User: The target is a DUF1857 family protein from Gammaproteobacteria: MQFEHLVQVNDRTLVDLPVLDRLQLWEGLVCRAREPQYFVVGLERFEILVDDGDRLHRRLYLPGLVVEDEVVLKAPDSAHYSIKPSAEVAGGSLDMTIEEPEPGSLFVRFAYCTRYLQPLGDELPYDAFVKQAYIAMDVETIATIRDRFGASAASGS

The starting nanobody, numbered sequentially along its chain, is: QLQLQESGPGLVKPSETLSLTCTVSGGSINARNNYWGWIRQPPGKGLEWIGHILNLRIPFYNPSLENRVTISVDTSKNQFSLKLSSVTAADTAVYYCARTAIFSIGNIWREVRGQGTLVTVSS

In silico complex, binder last:
């Protein structure tokens, strides 16, 4: 299953919303990779097994599940997550790409490739459940970045 | 081990509200990254997703049902519920409650589903 979702970062119709520049947004995406405890709900602990500066190998401990992934950071443009397949996880990927069609008009494109361990048939709309989860998670990711990196920039006029 | 059990009336009159409860045991309904939801299977038809609630607060409903469906949570009883208003014979089905665990890294746990309960809409 493949799915893309574009999230608007700066929304001028929300007058109290912090405005981010590209580097603040990028710092937020790096933070999601390096400090997942702020973004991954239900994370019990994590380990950075390898860190080559722009490539990470991580181990994430979730309730009843351990997941390993690799993260490739291409500053200041994109973060790519690859989930290592195991007996309990089929694998998949997530790309987060910053798009700036005009100065200050920032978006993040979330592109998922999701695999399931077994074909469960077409009896349930698993793709719809997963897509809804991804939409909610992407919005929450950007909200977390605004909260952590965007709040007081206006004071430095 | 996580277990789900549906309860509620097996017979509902047309135009009334169908109301079901799912009791969660062997785990907490407060667990993060969990969708608690309802699916149904009308006689001789495939499964139909009704809706679910993410992190106990954010409901997602099937657009064909969204004007009639409410999913709610009672954390003190470790339960969640379904209300479907203005029922007709087309709402006769086996109803299942379910838990789906989805993580922000794109990983999915296997769905846990109750045994199902038949609800008949009839005079």
């Amino acid at each position: 299953m493949q799915f893309e979702h574009l999230v608007q970062v700066n929304d001028r119709t929300l007058v109290d919303l912090p405005v981010l520049d590209r580097l603040q947004l990028w710092e937020g995406l790096v933070c999601r990779a390096r400090e997942p405890q702020y973004f991954v709900v239900g994370l019990e602990r994590f380990e950075i097994l390898v860190d080559d500066g722009d490539r990470l190998h991580r181990r994430l401990y979730l309730p009843g599940l351990v997941v390993e992934d690799e993260v490739v950071l291409k500053a200041p443009d994109s973060a790519h997550y690859s989930i290592k397949p195991s007996a309990e996880v089929a694998g998949g990927s997530l790309d987060m790409t910053i798009e700036e069609p005009e100065p200050g008009s920032l978006f993040v494109r979330f592109a998922y490739c999701t695999r399931y361990l077994q074909p469960l048939g077409d009896e349930l709309p698993y793709d719809a459940f997963v897509k809804q989860a991804y939409i909610a998670m992407d919005v929450e990711t950007i909200a977390t970045i605004r909260d952590r990196f965007g709040a007081s920039a206006a004071s430095g006029s | 081990q996580l277990q789900l059990q549906e309860s509620g009336p097996g017979l509902v009159k047309p135009s009334e509200t169908l109301s079901l409860t799912c009791t969660v045991s062997g785990g907490s309904i407060n667990a993060r990254n969990n969708y608690w939801g309802w699916i149904r299977q009308p006689p001789g038809k495939g499964l139909e997703w009704i809706g679910h609630i993410l992190n106990l607060r954010i409901p997602f409903y099937n657009p064909s049902l969204e004007n009639r469906v409410t999913i709610s949570v009672d954390t003190s009883k470790n339960q969640f519920s379904l209300k479907l208003s203005s029922v007709t014979a087309a709402d006769t089905a086996v109803y299942y409650c379910a838990r789906t665990a989805i993580f922000s890294i794109g990983n999915i746990w296997r769905e846990v589903r109750g045994q199902g309960t038949l609800v008949t809409v009839s005079s």

Model: Every structure and binding outcome here is a prediction, not a measurement.

User: What do the binder mutations Leu54Phe, Thr100Val and Phe103Tyr do in the first trial?

Model: Together they are predicted to be very helpful, and all carry forward. Tyr103 keeps target Leu62, loses Leu65 and gains a hydrogen bond to the Pro63 backbone. Val100 rests against target Tyr126, while Phe54 finds no stable partner. No single mutation can be credited.

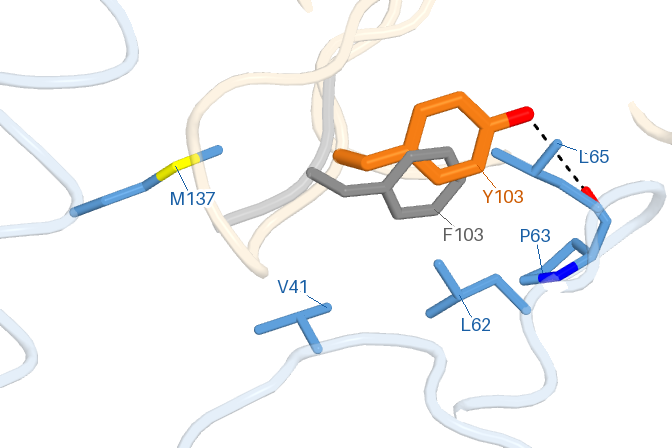
Phe103Tyr near target Leu62, Pro63 and Leu65, with the old side chain gray, the new orange and target residues blue. In every panel, a dashed line is a polar contact in that particular model; the text follows the consensus of the predictions, so the two can differ.

User: What about Tyr103Leu with Glu111Ala?

Model: The pair is far inferior by the score to the best design so far. Hydrogen bonds to the target's Pro63 backbone and Tyr126 disappear, and neither nonpolar side chain can replace them.

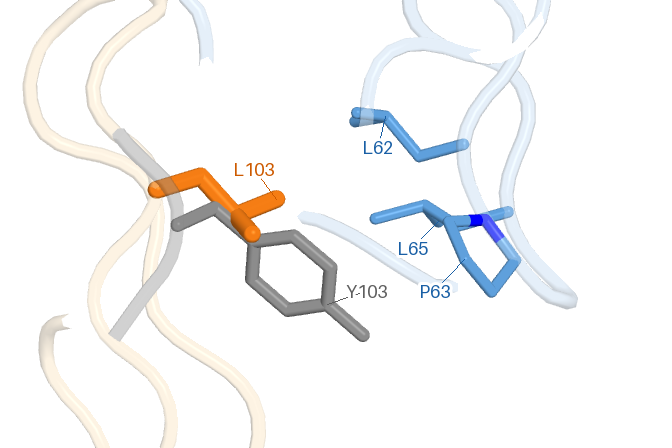
Tyr103Leu beside target Leu62, Pro63 and Leu65.

User: And His52Leu with Ile102Met?

Model: This trial is predicted to be harmful. Position 52 still meets target Phe129, but Met102 loses target Val130 and Met137. Branched isoleucine may fit this helix better than flexible methionine.

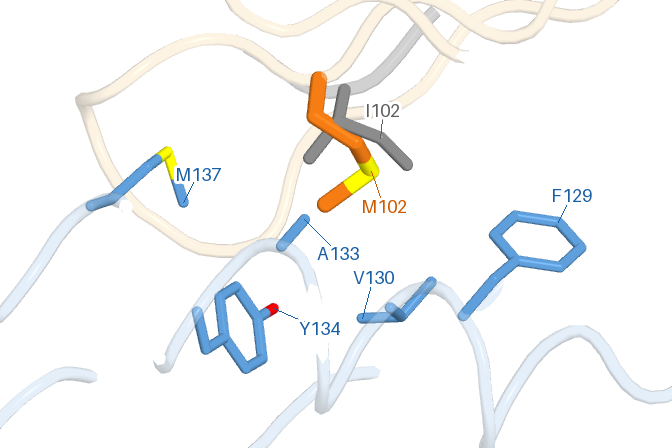
Ile102Met with target Val130, Ala133, Tyr134 and Met137.

User: How do Ile108Lys and Trp109Met fare?

Model: They are superior by the score and are kept. Lys108 trades target Val67, Ile83 and Val89 for a hydrogen bond to the Glu88 backbone, while Met109 retains only target Tyr126. Binder Asn107 also bonds to the target's Gly91 backbone, so new polar contacts may offset the lost packing.

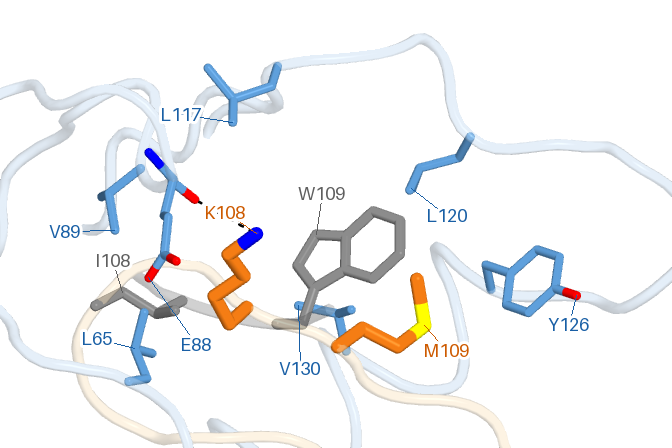
Ile108Lys and Trp109Met near target Leu65, Glu88 and Tyr126.

User: What does Arg32Lys do alone?

Model: It is predicted to be helpful and joins the best design so far. Lysine stays against target Val41 but here lacks arginine's salt bridge to Glu140, so the contacts do not explain the gain.

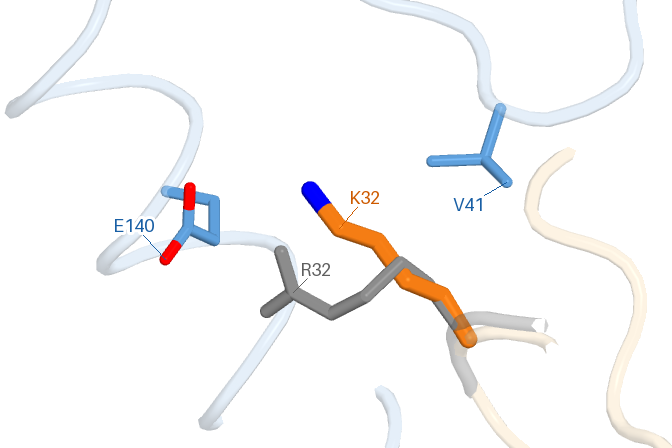
Arg32Lys beside target Val41 and Glu140.

User: And Tyr35Trp?

Model: By the score, it is inferior. Tryptophan touches more of the target helix and bonds to Gln132, but gives up tyrosine's hydrogen bond to the Phe129 backbone. That bond may matter more than added surface.

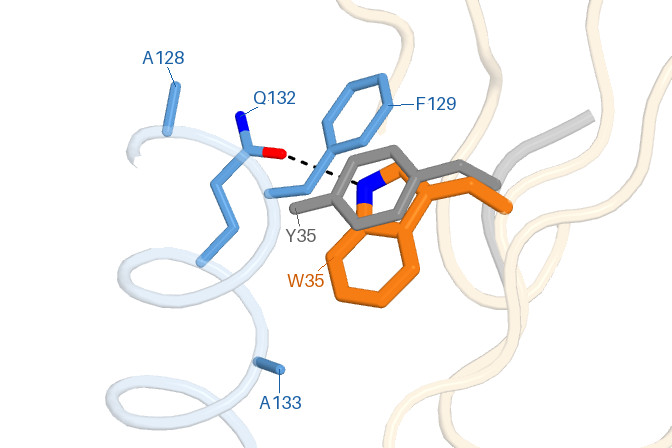
Tyr35Trp with target Phe129, Gln132 and Ala133.

User: What happens with Phe60Lys and Asn107Ser?

Model: They are predicted to be very harmful. Lys60 only grazes target Gln132, where phenylalanine packs. Ser107 keeps target Thr114 but loses hydrogen bonds to Tyr134 and the Gly91 backbone, perhaps because it is too short.

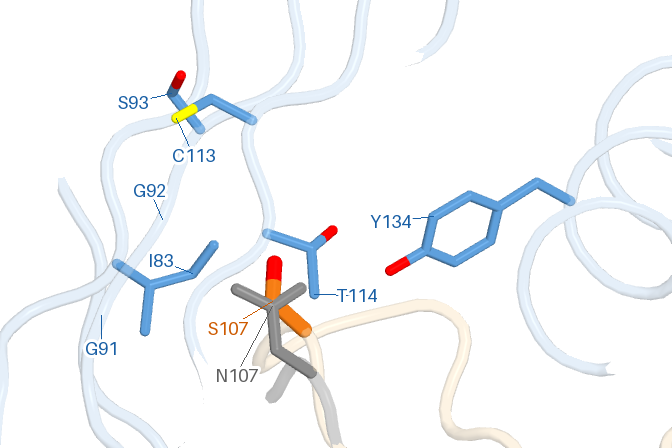
Asn107Ser near target Gly91, Thr114 and Tyr134.

User: How about Tyr103Leu with Gly106Thr?

Model: This combination is inferior by the score. Thr106 adds packing against target Val67 and Val89, but Leu103 scarcely reaches target Leu62 and Leu65 and has no hydroxyl for the Pro63 backbone.

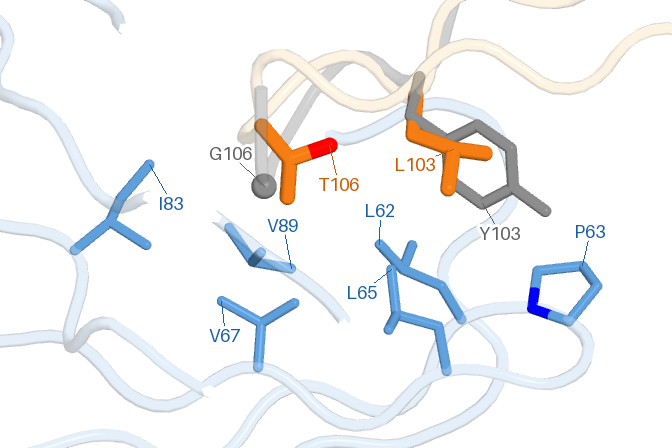
Tyr103Leu and Gly106Thr with target Leu62, Pro63, Val67 and Val89.

User: And Phe54Tyr with Asn107Asp?

Model: These are predicted to be very harmful, and the binder shifts on the target. Tyr54 loses target Gln132 and Ala133, keeping Ala136. Asp107 loses asparagine's hydrogen bonds and lies near target Glu88, where its negative charge may be unwelcome.

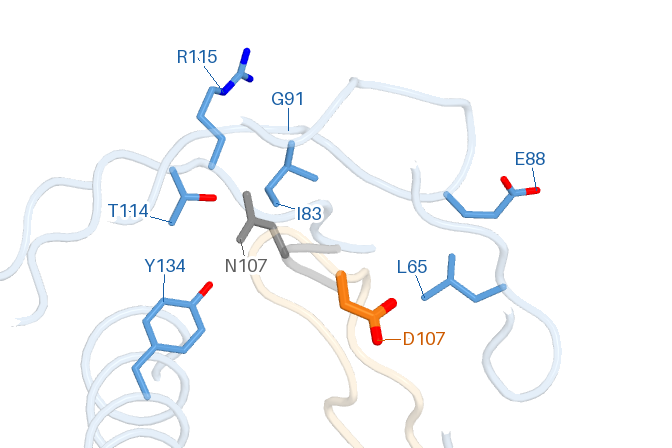
Asn107Asp near target Glu88, Gly91, Thr114 and Tyr134.

User: What of Phe60Thr, Val100Leu and Gly106Ala?

Model: The trio is inferior by the score. Leu100 adds target Tyr126, but Thr60 nearly loses target Gln132, and Ala106 makes only glancing contacts. Binder Tyr103 also loses its bond to the target's Pro63 backbone, which may contribute.

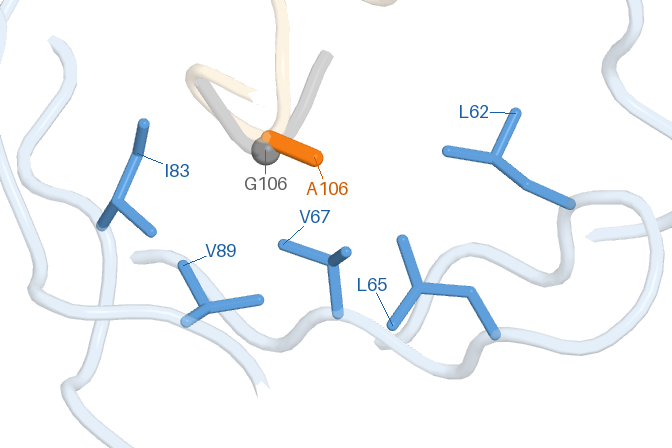
Gly106Ala among target Leu62, Leu65, Val67, Ile83 and Val89.

User: How do Phe54Leu and Asn107Trp compare?

Model: By the score, they are far inferior. The smaller Leu54 holds only target Gln132. Trp107 exchanges asparagine's hydrogen bonds for target Leu62, Val67, Ile83 and Val89, suggesting that hydrophobic contact is a poor substitute here.

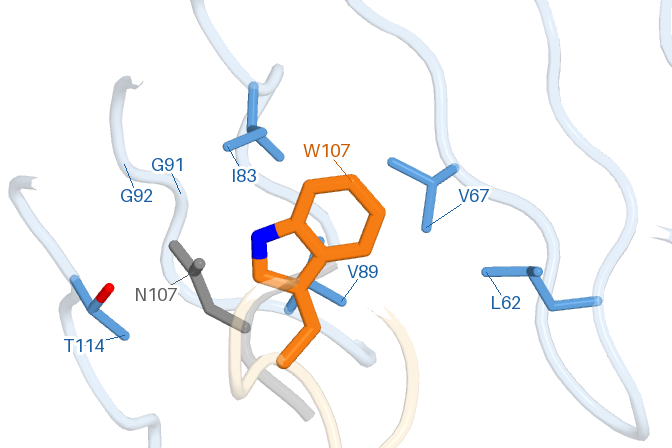
Asn107Trp with target Leu62, Val67, Ile83 and Val89.

User: And Ser104Phe with Gly106Leu?

Model: Together they are predicted to be very harmful. Both add hydrophobic contacts, but position 104 loses its hydrogen bond to the target's Val41 backbone. Leu106 takes over target Leu65 and Val67 from binder Tyr103 and Ile105, which suggests crowding.

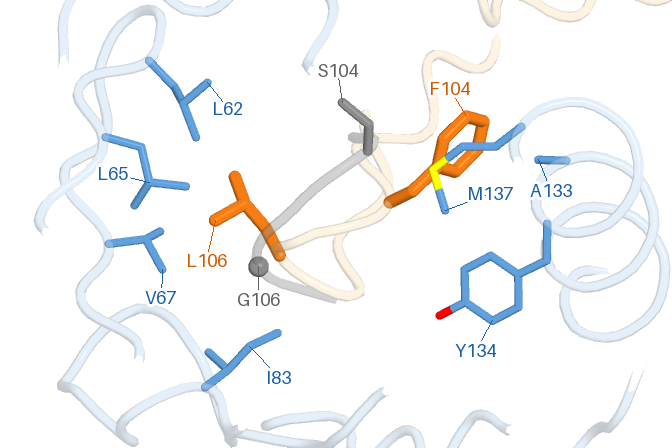
Ser104Phe and Gly106Leu near target Leu65, Val67, Tyr134 and Met137.

User: What does Tyr35Pro do?

Model: It is predicted to be harmful. Proline still touches target Phe129 but cannot donate a hydrogen bond to its backbone, the same bond that tryptophan loses.

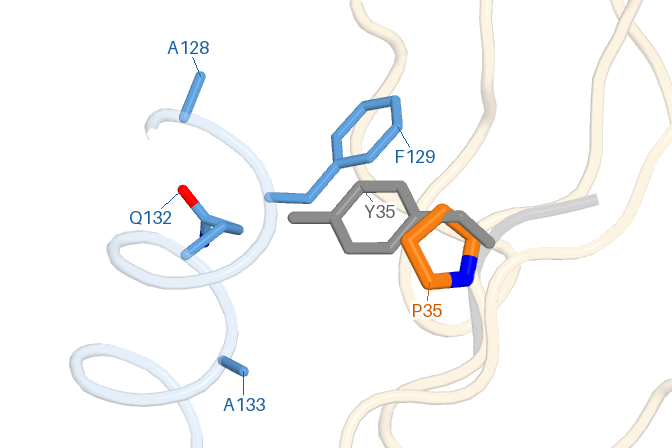
Tyr35Pro beside target Phe129, Gln132 and Ala133.

User: What about His52Phe with Met109Trp?

Model: This pair is superior by the score and carries forward. Phe52 keeps histidine's contacts with target Leu124 and Phe129, both hydrophobic partners. The restored Trp109 reaches beyond target Tyr126 to Tyr116, Gln118, Leu120 and Val130, with a backbone hydrogen bond to Gln118. That broad coverage may help, though neither mutation is tested alone.

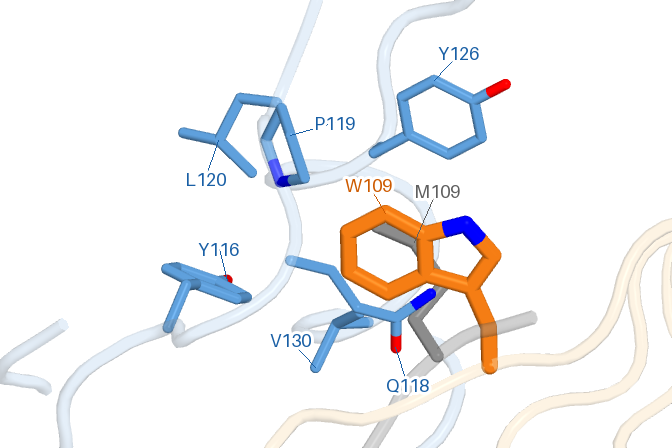
Met109Trp among target Tyr116, Gln118, Leu120, Tyr126 and Val130.

User: How do Tyr35Arg, Tyr103Trp and Ser104Gly fare?

Model: They are far inferior by the score to the best design so far. Arg35 preserves the bond to the target's Phe129 backbone, so the cost may lie elsewhere. Trp103 loses target Leu62, Leu65 and the Pro63 hydrogen bond, while Gly104 loses the bond to target Val41.

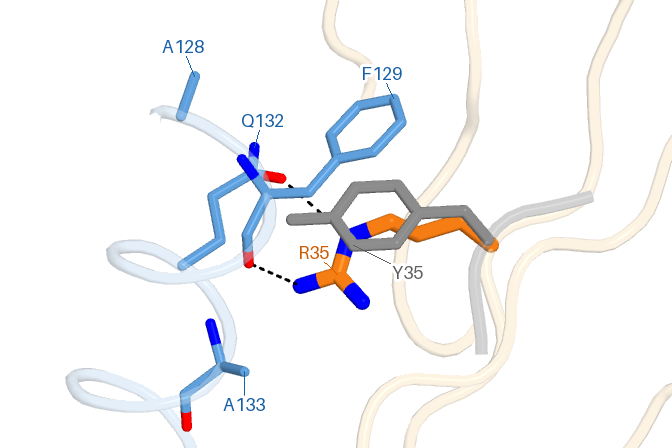
Tyr35Arg with target Phe129 and Gln132.

User: And Tyr35Phe with Ser104Asn?

Model: This trial is predicted to be harmful. Both new side chains contact the target, but replacing the hydroxyl-bearing residues removes the hydrogen bonds to its backbone at Phe129 and Val41, a plausible cause.

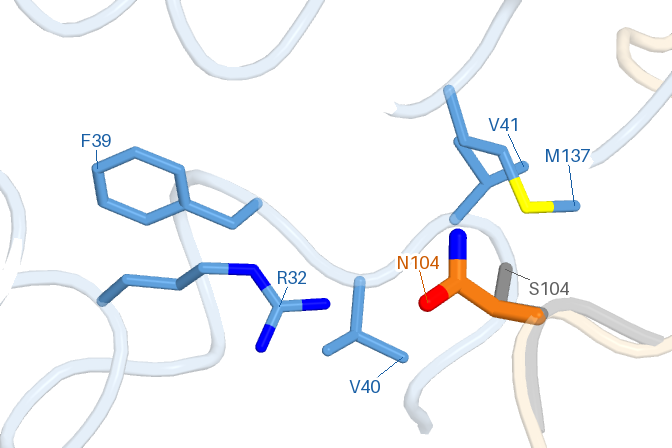
Ser104Asn near target Val40, Val41 and Met137.

User: What comes of Asn33Gln, Phe54Tyr and Trp109Leu?

Model: The result is inferior by the score. Gln33 adds target Val41, but Tyr54 keeps only target Ala133, and Leu109 only target Tyr126. The lost aromatic packing probably outweighs the addition.

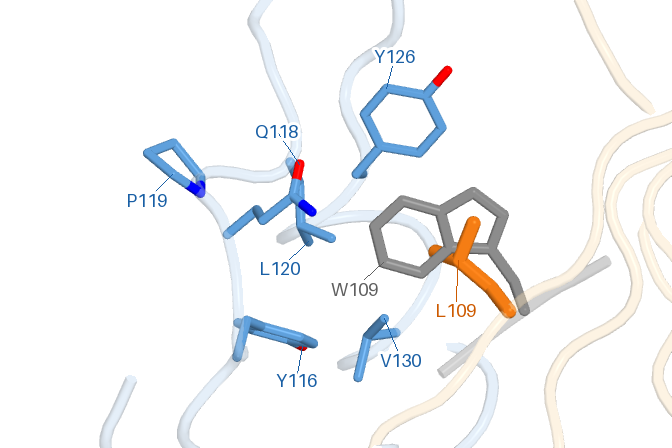
Trp109Leu with target Tyr116, Leu120, Tyr126 and Val130.

User: And Phe60Met?

Model: It is predicted to be harmless, performing about the same, and Phe60 stays. Methionine keeps target Phe129 and Gln132 and adds Ala128, so a sizeable nonpolar side chain may suffice without a ring.

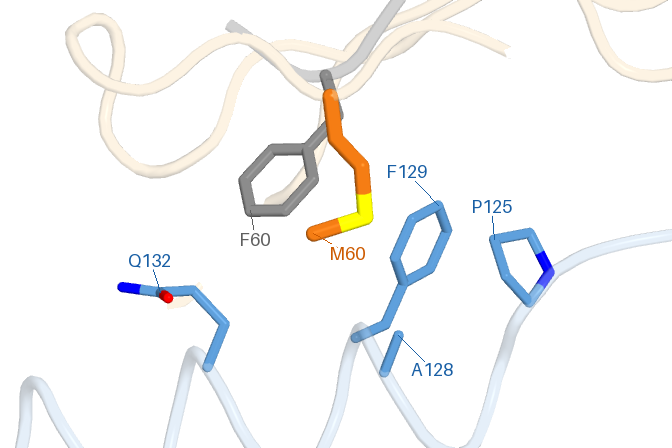
Phe60Met beside target Ala128, Phe129 and Gln132.

User: Which design is best overall?

Model: The one carrying Arg32Lys, His52Phe, Leu54Phe, Thr100Val, Phe103Tyr and Ile108Lys, which is far superior to the start by the score: QLQLQESGPGLVKPSETLSLTCTVSGGSINAKNNYWGWIRQPPGKGLEWIGFIFNLRIPFYNPSLENRVTISVDTSKNQFSLKLSSVTAADTAVYYCARVAIYSIGNKWREVRGQGTLVTVSS

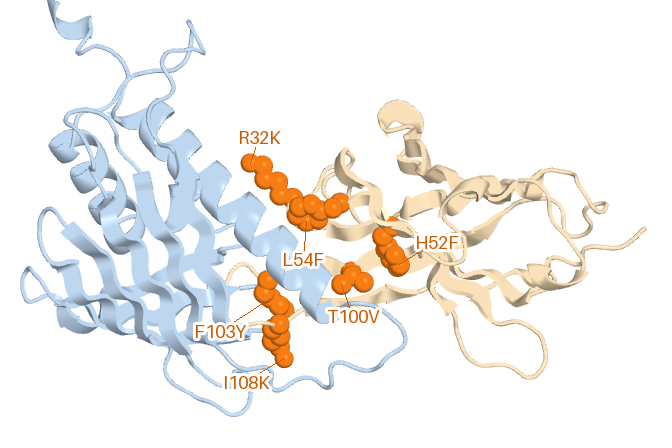
The final complex, with the target pale blue, the binder pale orange and side chains that differ from the start as orange spheres.

User: What does this target want from a binder?

Model: The predictions favor hydrophobic packing along the target helix around Phe129 and Ala133, supplied by binder Phe52, Phe54, Val100, Ile102 and either phenylalanine or methionine at 60. Binder Trp109 covers the patch around target Tyr116 and Tyr126, while framework Ile39 and Trp49 meet target Leu124.

They also favor well-placed hydrogen bonds. Binder Tyr35, Tyr103 and Ser104 reach the target backbone at Phe129, Pro63 and Val41, and the neutral amide residue Asn107 bonds to target Thr114 and Tyr134. In the final model, binder Lys32 and Lys108 form salt bridges with target Glu140 and Glu88.

The predictions disfavor trading those hydrogen bonds for bulk, replacing Asn107, enlarging Gly106, or putting lysine or threonine at 60. Apart from position 35, these cautions rest on combined mutations, so each residue's share remains uncertain.